# Mutating a nanobody against Glr4050

The target was the Glr4050 protein from Cyanophyceae: MRFDPSVGSEIQKTRPALIVSATPFNGRTKLTMLPLTSREPNNPKMLSVLVAVEPSLQNGLKQKSYVIGIDPATFDKQRLVQYLGQLEADPLRRVQRILQLYLGLGP

The starting nanobody, numbered sequentially along its chain: QVQLVESGGGLVQAGGSLRLSCAASGIPLSNFRGGWYRQAPGKERELVAGINGNGASTYYADSVKGRFTISRDNAKNTVYLQMNSLKPEDTAVYYCAAVVSIRKAKRYWGQGTQVTVSS

Backbone model:
Amino acid sequence: MRFDPSVGSEIQKTRPALIVSATPFNGRTKLTMLPLTSREPNNPKMLSVLVAVEPSLQNGLKQKSYVIGIDPATFDKQRLVQYLGQLEADPLRRVQRILQLYLGLGP
Amino acid sequence: QVQLVESGGGLVQAGGSLRLSCAASGIPLSNFRGGWYRQAPGKERELVAGINGNGASTYYADSVKGRFTISRDNAKNTVYLQMNSLKPEDTAVYYCAAVVSIRKAKRYWGQGTQVTVSS
């Protein structure tokens, strides 16, 4: 199953989001995404569900960011105004593991 | 074949300046993201500065904002990094990089150029 790990920005907050829905389903008007934050939380339990991502030419992030692996949301594609780039394979795999566990999709 | 060749590194005293150049062959940099990474001994390579193919958007790491300026000259197919107010912490091997196909994550690297800032 192919994935498009595109990072984009939302109109209202210019906050990055990672597309996590599989490519065959992304032809619809809606996408499922995880938000990114530049703020590292103090709570140790939250640290275990964040994936740190350094800025790169590939991903287009402007600062060190954290993918919030437990906040999936489905929005209209029109909420994304800018393509930033693609998340690297290693952090993507870590995100997918966190999301799998969060959703109760076993080993 | 795609080649990125860095130049302009060297030894400089703290507070000094250097200008790094990255000449590209085999690709027109005007159509791709270009940038500079650095790697100090024992540390991971980090993105220092980046510039879009159209030149409209730049990136700088917090540690270099206000001191470093990235630019490009499309006629020479070259990306530059002007490094001012250099600090010993800037000591690293600096690598030029280009991302040719963002969706396929195709990335090219130069050989690296040493920058050493003495206190």

All structures and binding outcomes here are computed predictions, and none was measured.

1. The CDR3 double mutant S101L/I102L was set against the starting design, and its predicted binding was inferior. S101 had made no steady contact, while I102 had rested against target Y83. The mutant could not be placed confidently on the target, so its contacts offered no explanation, and neither mutation was kept.

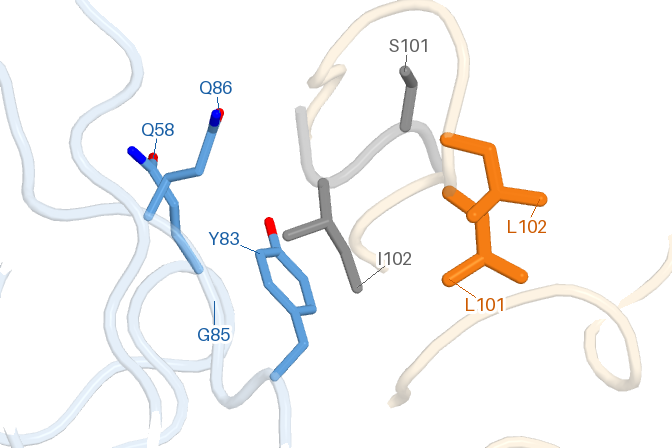
S101L and I102L overlaid on the earlier pose near target Q58, Y83, G85 and Q86, with old side chains gray, new ones orange and target residues blue. Each close-up shows one of several predicted models, with close polar atoms joined by dashes; the text goes by what most predictions agree on, which may be fewer bonds.

2. For G34E, in CDR1, the prediction was an improvement. The glutamate only grazed target L57, as the glycine had. The contact changes lay in CDR3, where I102 gained packing against target Q86 and A105 lost its contact with target Q58, so the benefit may have been indirect. This mutant became the working design.

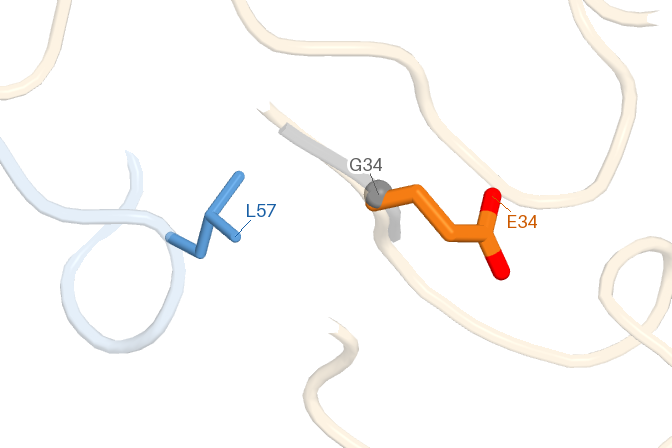
G34E beside target L57.

3. For predicted binding, E34D with Y59R was very harmful, and no reliable pose emerged. E34 had only brushed target L57, but Y59, in CDR2, had lain against target P55 and K62. A tyrosine ring suits both a proline ring and the hydrocarbon stem of a lysine, so losing it was a plausible cause, though shortening E34 may also have mattered.

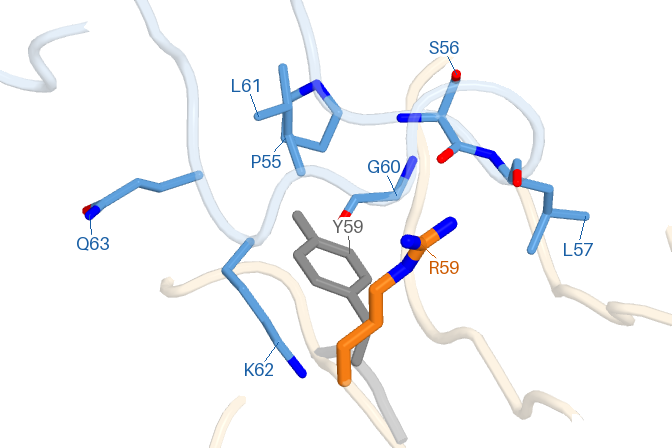
Y59R overlaid on the earlier pose, near target P55, L61 and K62.

4. The modelled effect of Y59R with I102M, judged against the working design, was a large reduction in binding. Again there was no trustworthy placement. Besides the tyrosine, this mutant gave up a branched CDR3 side chain that had fitted against target Q58, Y83, G85 and Q86. Two contact patches changed together, so the blame could not be assigned.

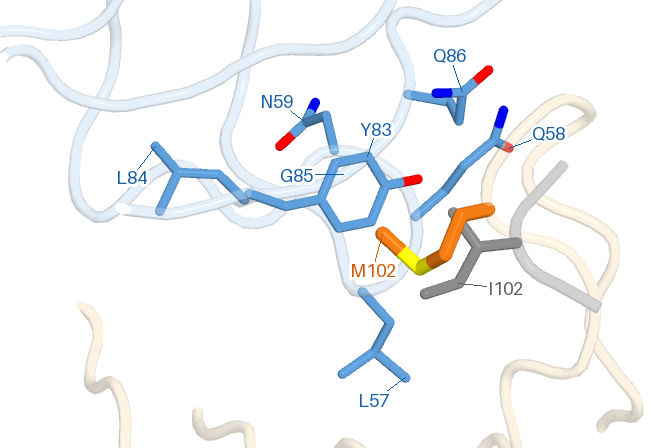
I102M overlaid on the earlier pose, near target Q58, Y83, G85 and Q86.

5. The CDR2 mutant S57T was compared with the working design and predicted to bind far more weakly. Binder S57 had hydrogen-bonded to target K62 in the starting design but by now made only glancing contact. Threonine keeps the hydroxyl and adds a methyl group, yet the complex could not be modelled with confidence. So faint a contact did not explain so large a loss.

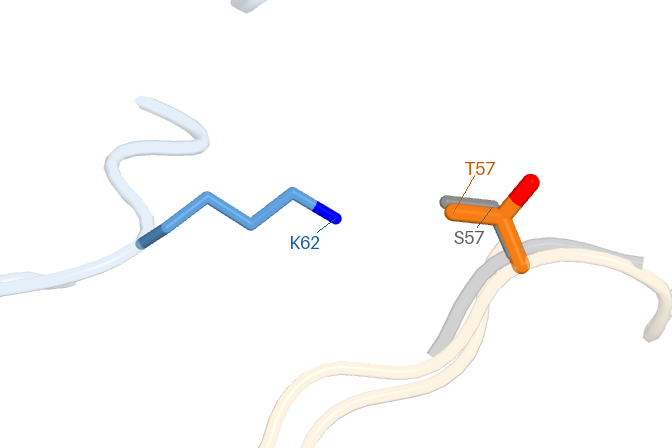
S57T overlaid on the earlier pose, beside target K62.

6. Y59W came out as a major setback in the prediction. Tryptophan still packed against target P55 and K62 and even added a hydrogen bond to the K62 backbone. However, binder R33 lost its packing on target L57, and framework L47 lost its packing on target P55. The larger ring may have shifted the nanobody enough to loosen these neighbouring contacts.

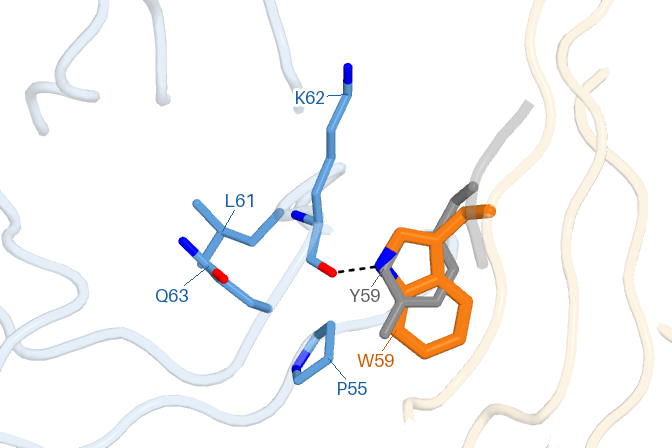
Y59W near target P55, L61, K62 and Q63.

7. For computed binding, R33K in CDR1 was harmful. Lysine kept the hydrogen bonds to the backbone of target L57 and L84 but no longer packed against L57. In CDR3, V99 and A105 gained contact with target Q58, while R103 came away from target Y83 and Q86. Arginine's broad, flat guanidinium group probably supplied packing that the same charge on a lysine could not.

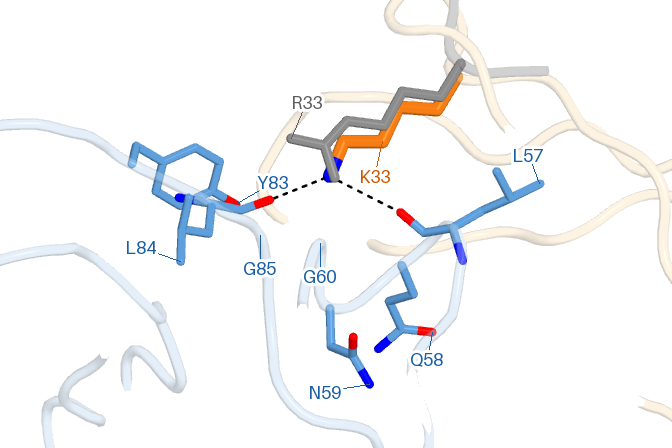
R33K near target L57, Q58, Y83 and L84.

8. The predicted effect of Y59D was a severe reduction in binding, with no dependable pose. Aspartate might seem a natural partner for target K62, but it is short and offers little surface to replace the tyrosine's packing on that lysine and on target P55. The ring apparently mattered more than a complementary charge.

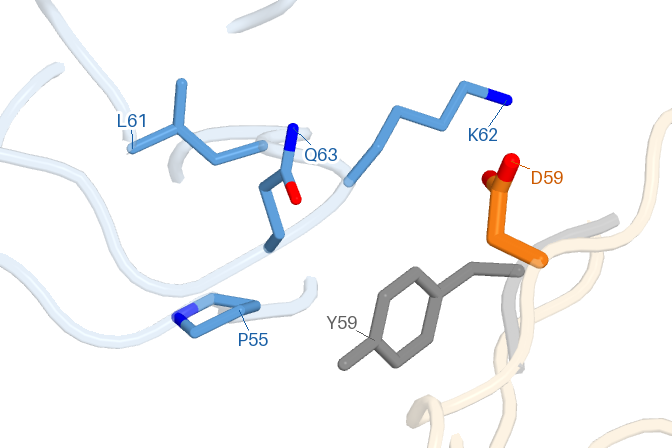
Y59D overlaid on the earlier pose, near target P55 and K62.

9. The S101L/I102R mutant was set against the working design, and its modelled binding was superior. L101 packed against target Q58, where serine had made no steady contact. R102 gave up the isoleucine's packing, but its backbone hydrogen-bonded to target Q86, as did that of A105. V99 and A105 also settled against target Q58, while R103 lost its salt bridge to target D4 and its packing on Y83 and Q86. CDR3 seemed to have found a better fit along the target strand. Both mutations were carried forward, and neither could be credited alone, since the S101L/I102L mutant had also lacked G34E.

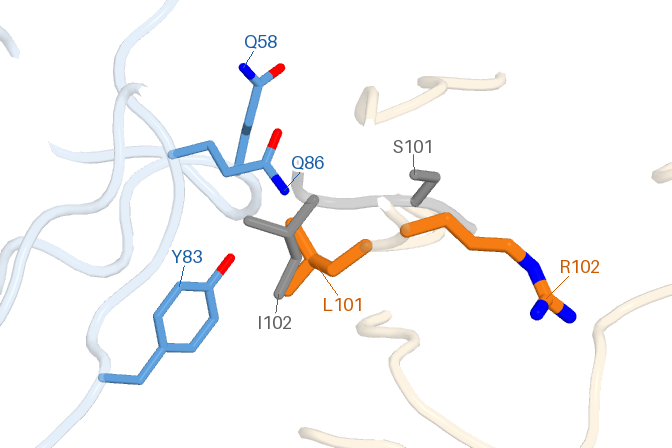
I102R and S101L near target Q58, Y83 and Q86, with the old binder overlaid on the new pose.

10. For Y59D with L101M, the prediction was a large setback, and the mutant found no convincing position on the target. It replaced both the tyrosine lying on target P55 and K62 and the leucine lying on target Q58. Y59D alone had already been very damaging, so little could be learned about the methionine.

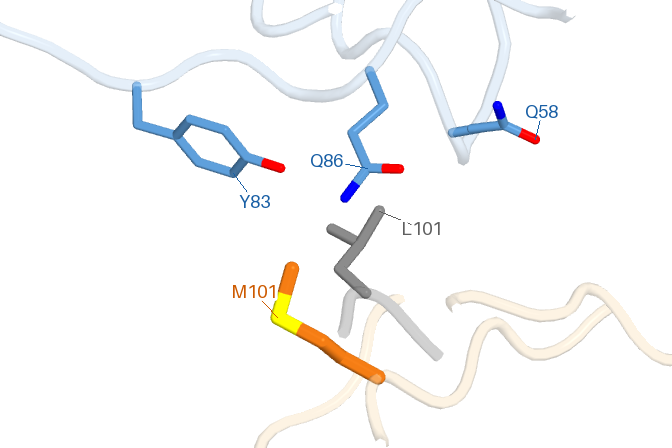
L101M overlaid on the earlier pose, near target Q58, Y83 and Q86.

11. For expected binding, the CDR3 pair A97Y/A105M was highly detrimental. A97 had just reached target L57, while A105 had packed against target Q58 with its backbone bonded to Q86. Replacing both alanines with much larger residues may have crowded the interface, but without a reliable pose that remained a guess.

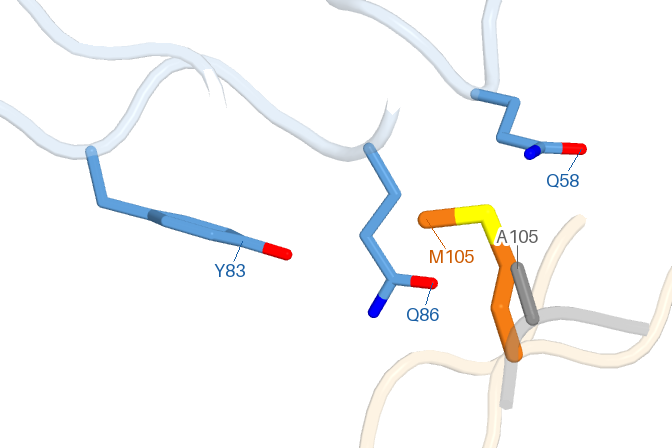
A105M overlaid on the earlier pose, near target Q58, Y83 and Q86.

12. The computed effect of L29S with R107N was an improvement in binding. Position 29, in CDR1, had no steady target contact with either residue. In CDR3, R107 had only skimmed target E88, whereas the shorter, neutral asparagine hydrogen-bonded to target Q58. This pairing of amides was the visible gain, although L29S could have helped indirectly. Both mutations entered the working design.

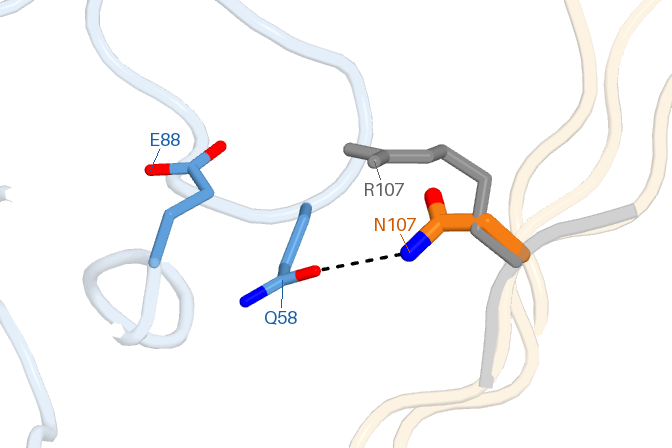
R107N near target Q58 and E88.

13. The L101Y/A105Q mutant was compared with the working design, and its predicted binding was far inferior. L101 had by then come to rest on target Q86, but tyrosine merely brushed target L57 and Y83. Q105 packed against target Q58 and Q86 but lacked the backbone hydrogen bond that alanine had made to Q86. The extra bulk probably disturbed the close fit of CDR3 against the strand.

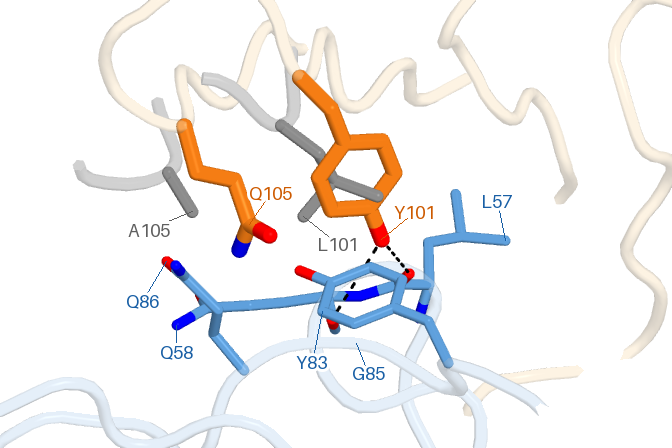
A105Q and L101Y near target L57, Q58, Y83 and Q86.

14. V100I, in CDR3, came out as a neutral change in the prediction. Neither valine nor isoleucine made steady contact with the target, so the extra carbon presumably had nothing to gain or disturb. The working design kept valine.

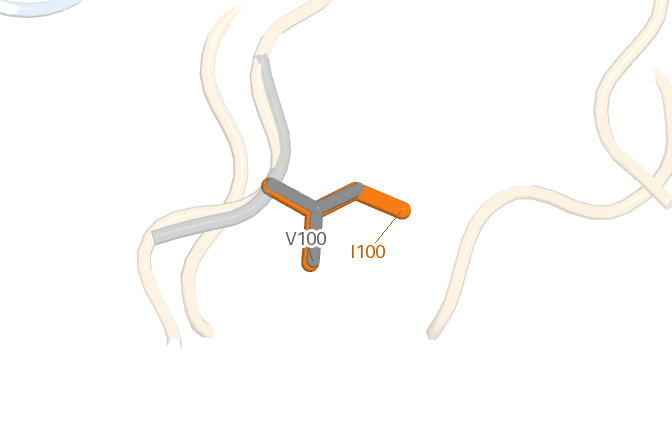
V100I, with no target residue close enough to be drawn.

15. For modelled binding, V99L with A105P was harmful. Leucine preserved the valine's contacts with target L57 and Q58. Proline packed against target Q58 and Q86, but the backbone hydrogen bond to Q86 disappeared, as did the bond from N107 to target Q58. Proline has no backbone NH and constrains a loop, which made it the likelier cause, though it was not tested alone.

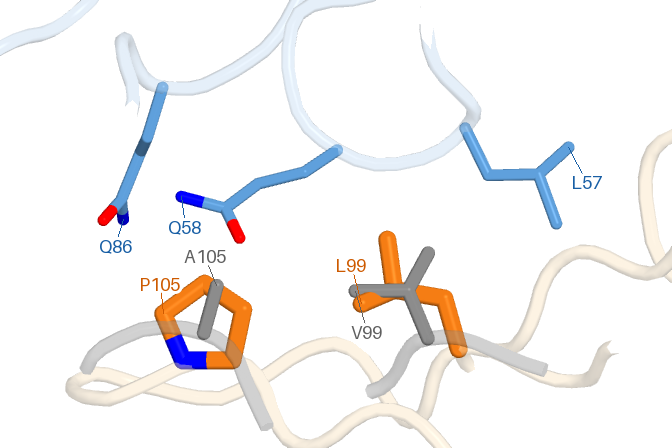
A105P and V99L near target L57, Q58 and Q86.

16. The predicted effect of the CDR2 pair G50E/Y59R was a reduction in binding. E50 packed against target L57, which glycine had scarcely reached. R59 stayed against target K62 and hydrogen-bonded to the backbone of L61, but both it and binder L47 lost contact with target P55. The new contacts apparently did not make up for uncovering the proline and placing charges beside a leucine and a lysine.

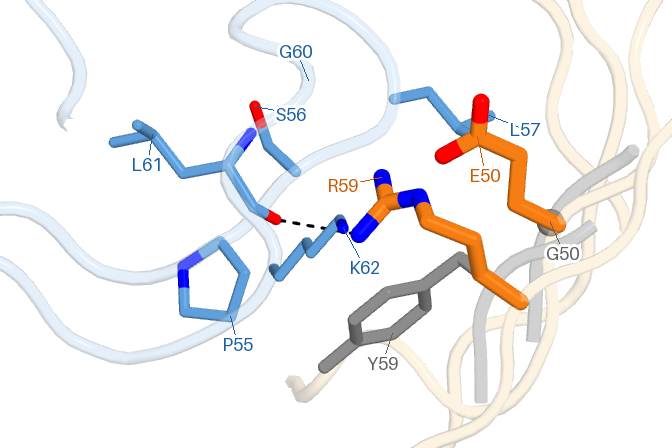
Y59R and G50E near target P55, L57, L61 and K62.

17. The CDR3 mutant K104P was set against the working design, and its predicted binding was essentially indistinguishable. Lysine and proline each only grazed target Q86. R103 regained its salt bridge to target D4, to no evident benefit. Proline seemed tolerable at this peripheral position, but the mutation was not kept.

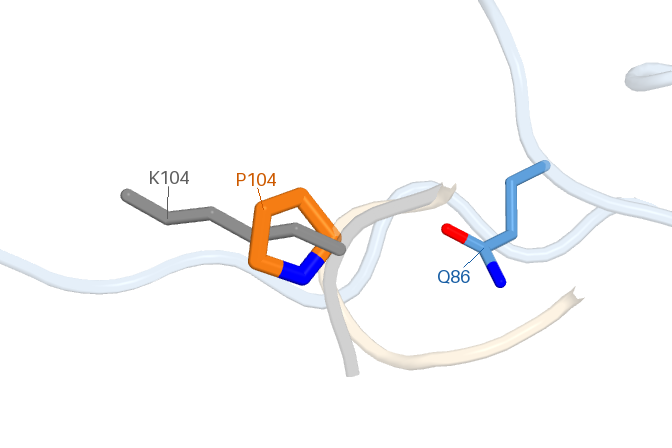
K104P beside target Q86.

The best design was mutant 12, carrying L29S, G34E, S101L, I102R and R107N. It was predicted to bind far better than the starting nanobody, with moderate confidence in its modelled interface.

Its sequence was: QVQLVESGGGLVQAGGSLRLSCAASGIPSSNFREGWYRQAPGKERELVAGINGNGASTYYADSVKGRFTISRDNAKNTVYLQMNSLKPEDTAVYYCAAVVLRRKAKNYWGQGTQVTVSS

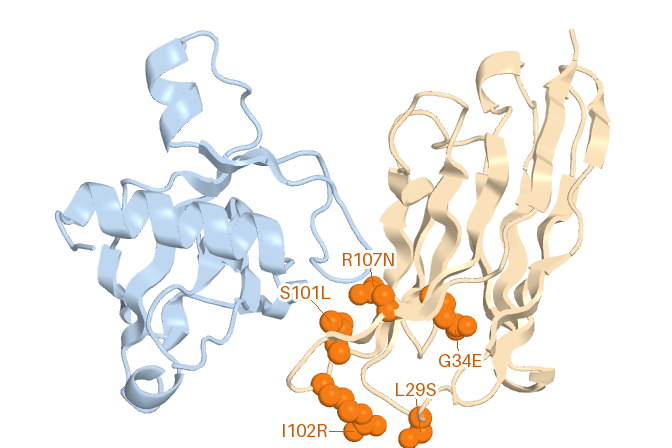
The final complex, with the target pale blue, the nanobody pale orange and the side chains that differ from the start as orange spheres.

The predictions favored a binder that gripped the target's P55–K62 loop and the nearby Y83–Q86 strand. Target L57 was central: binder R33, Y37, L47 and V99 packed around it, and R33 and Y37 hydrogen-bonded to its backbone. Position 33, which also bonded to the backbone of target L84, preferred arginine to lysine. Position 59 favored a tyrosine lying across target P55 and K62, and every mutant with tryptophan, aspartate or arginine there fared worse.

In CDR3, the favored arrangement had modest hydrophobic side chains at V99 and L101, a small A105, backbone hydrogen bonds from R102 and A105 to target Q86, and a short amide at N107 to pair with target Q58. Glutamate was preferred to glycine at binder position 34, and serine to threonine at 57, for reasons the contacts left unclear. The predictions argued against replacing Y59, against added bulk or proline around A105, and against accepting a new hydrogen bond at the cost of packing on target P55 and L57.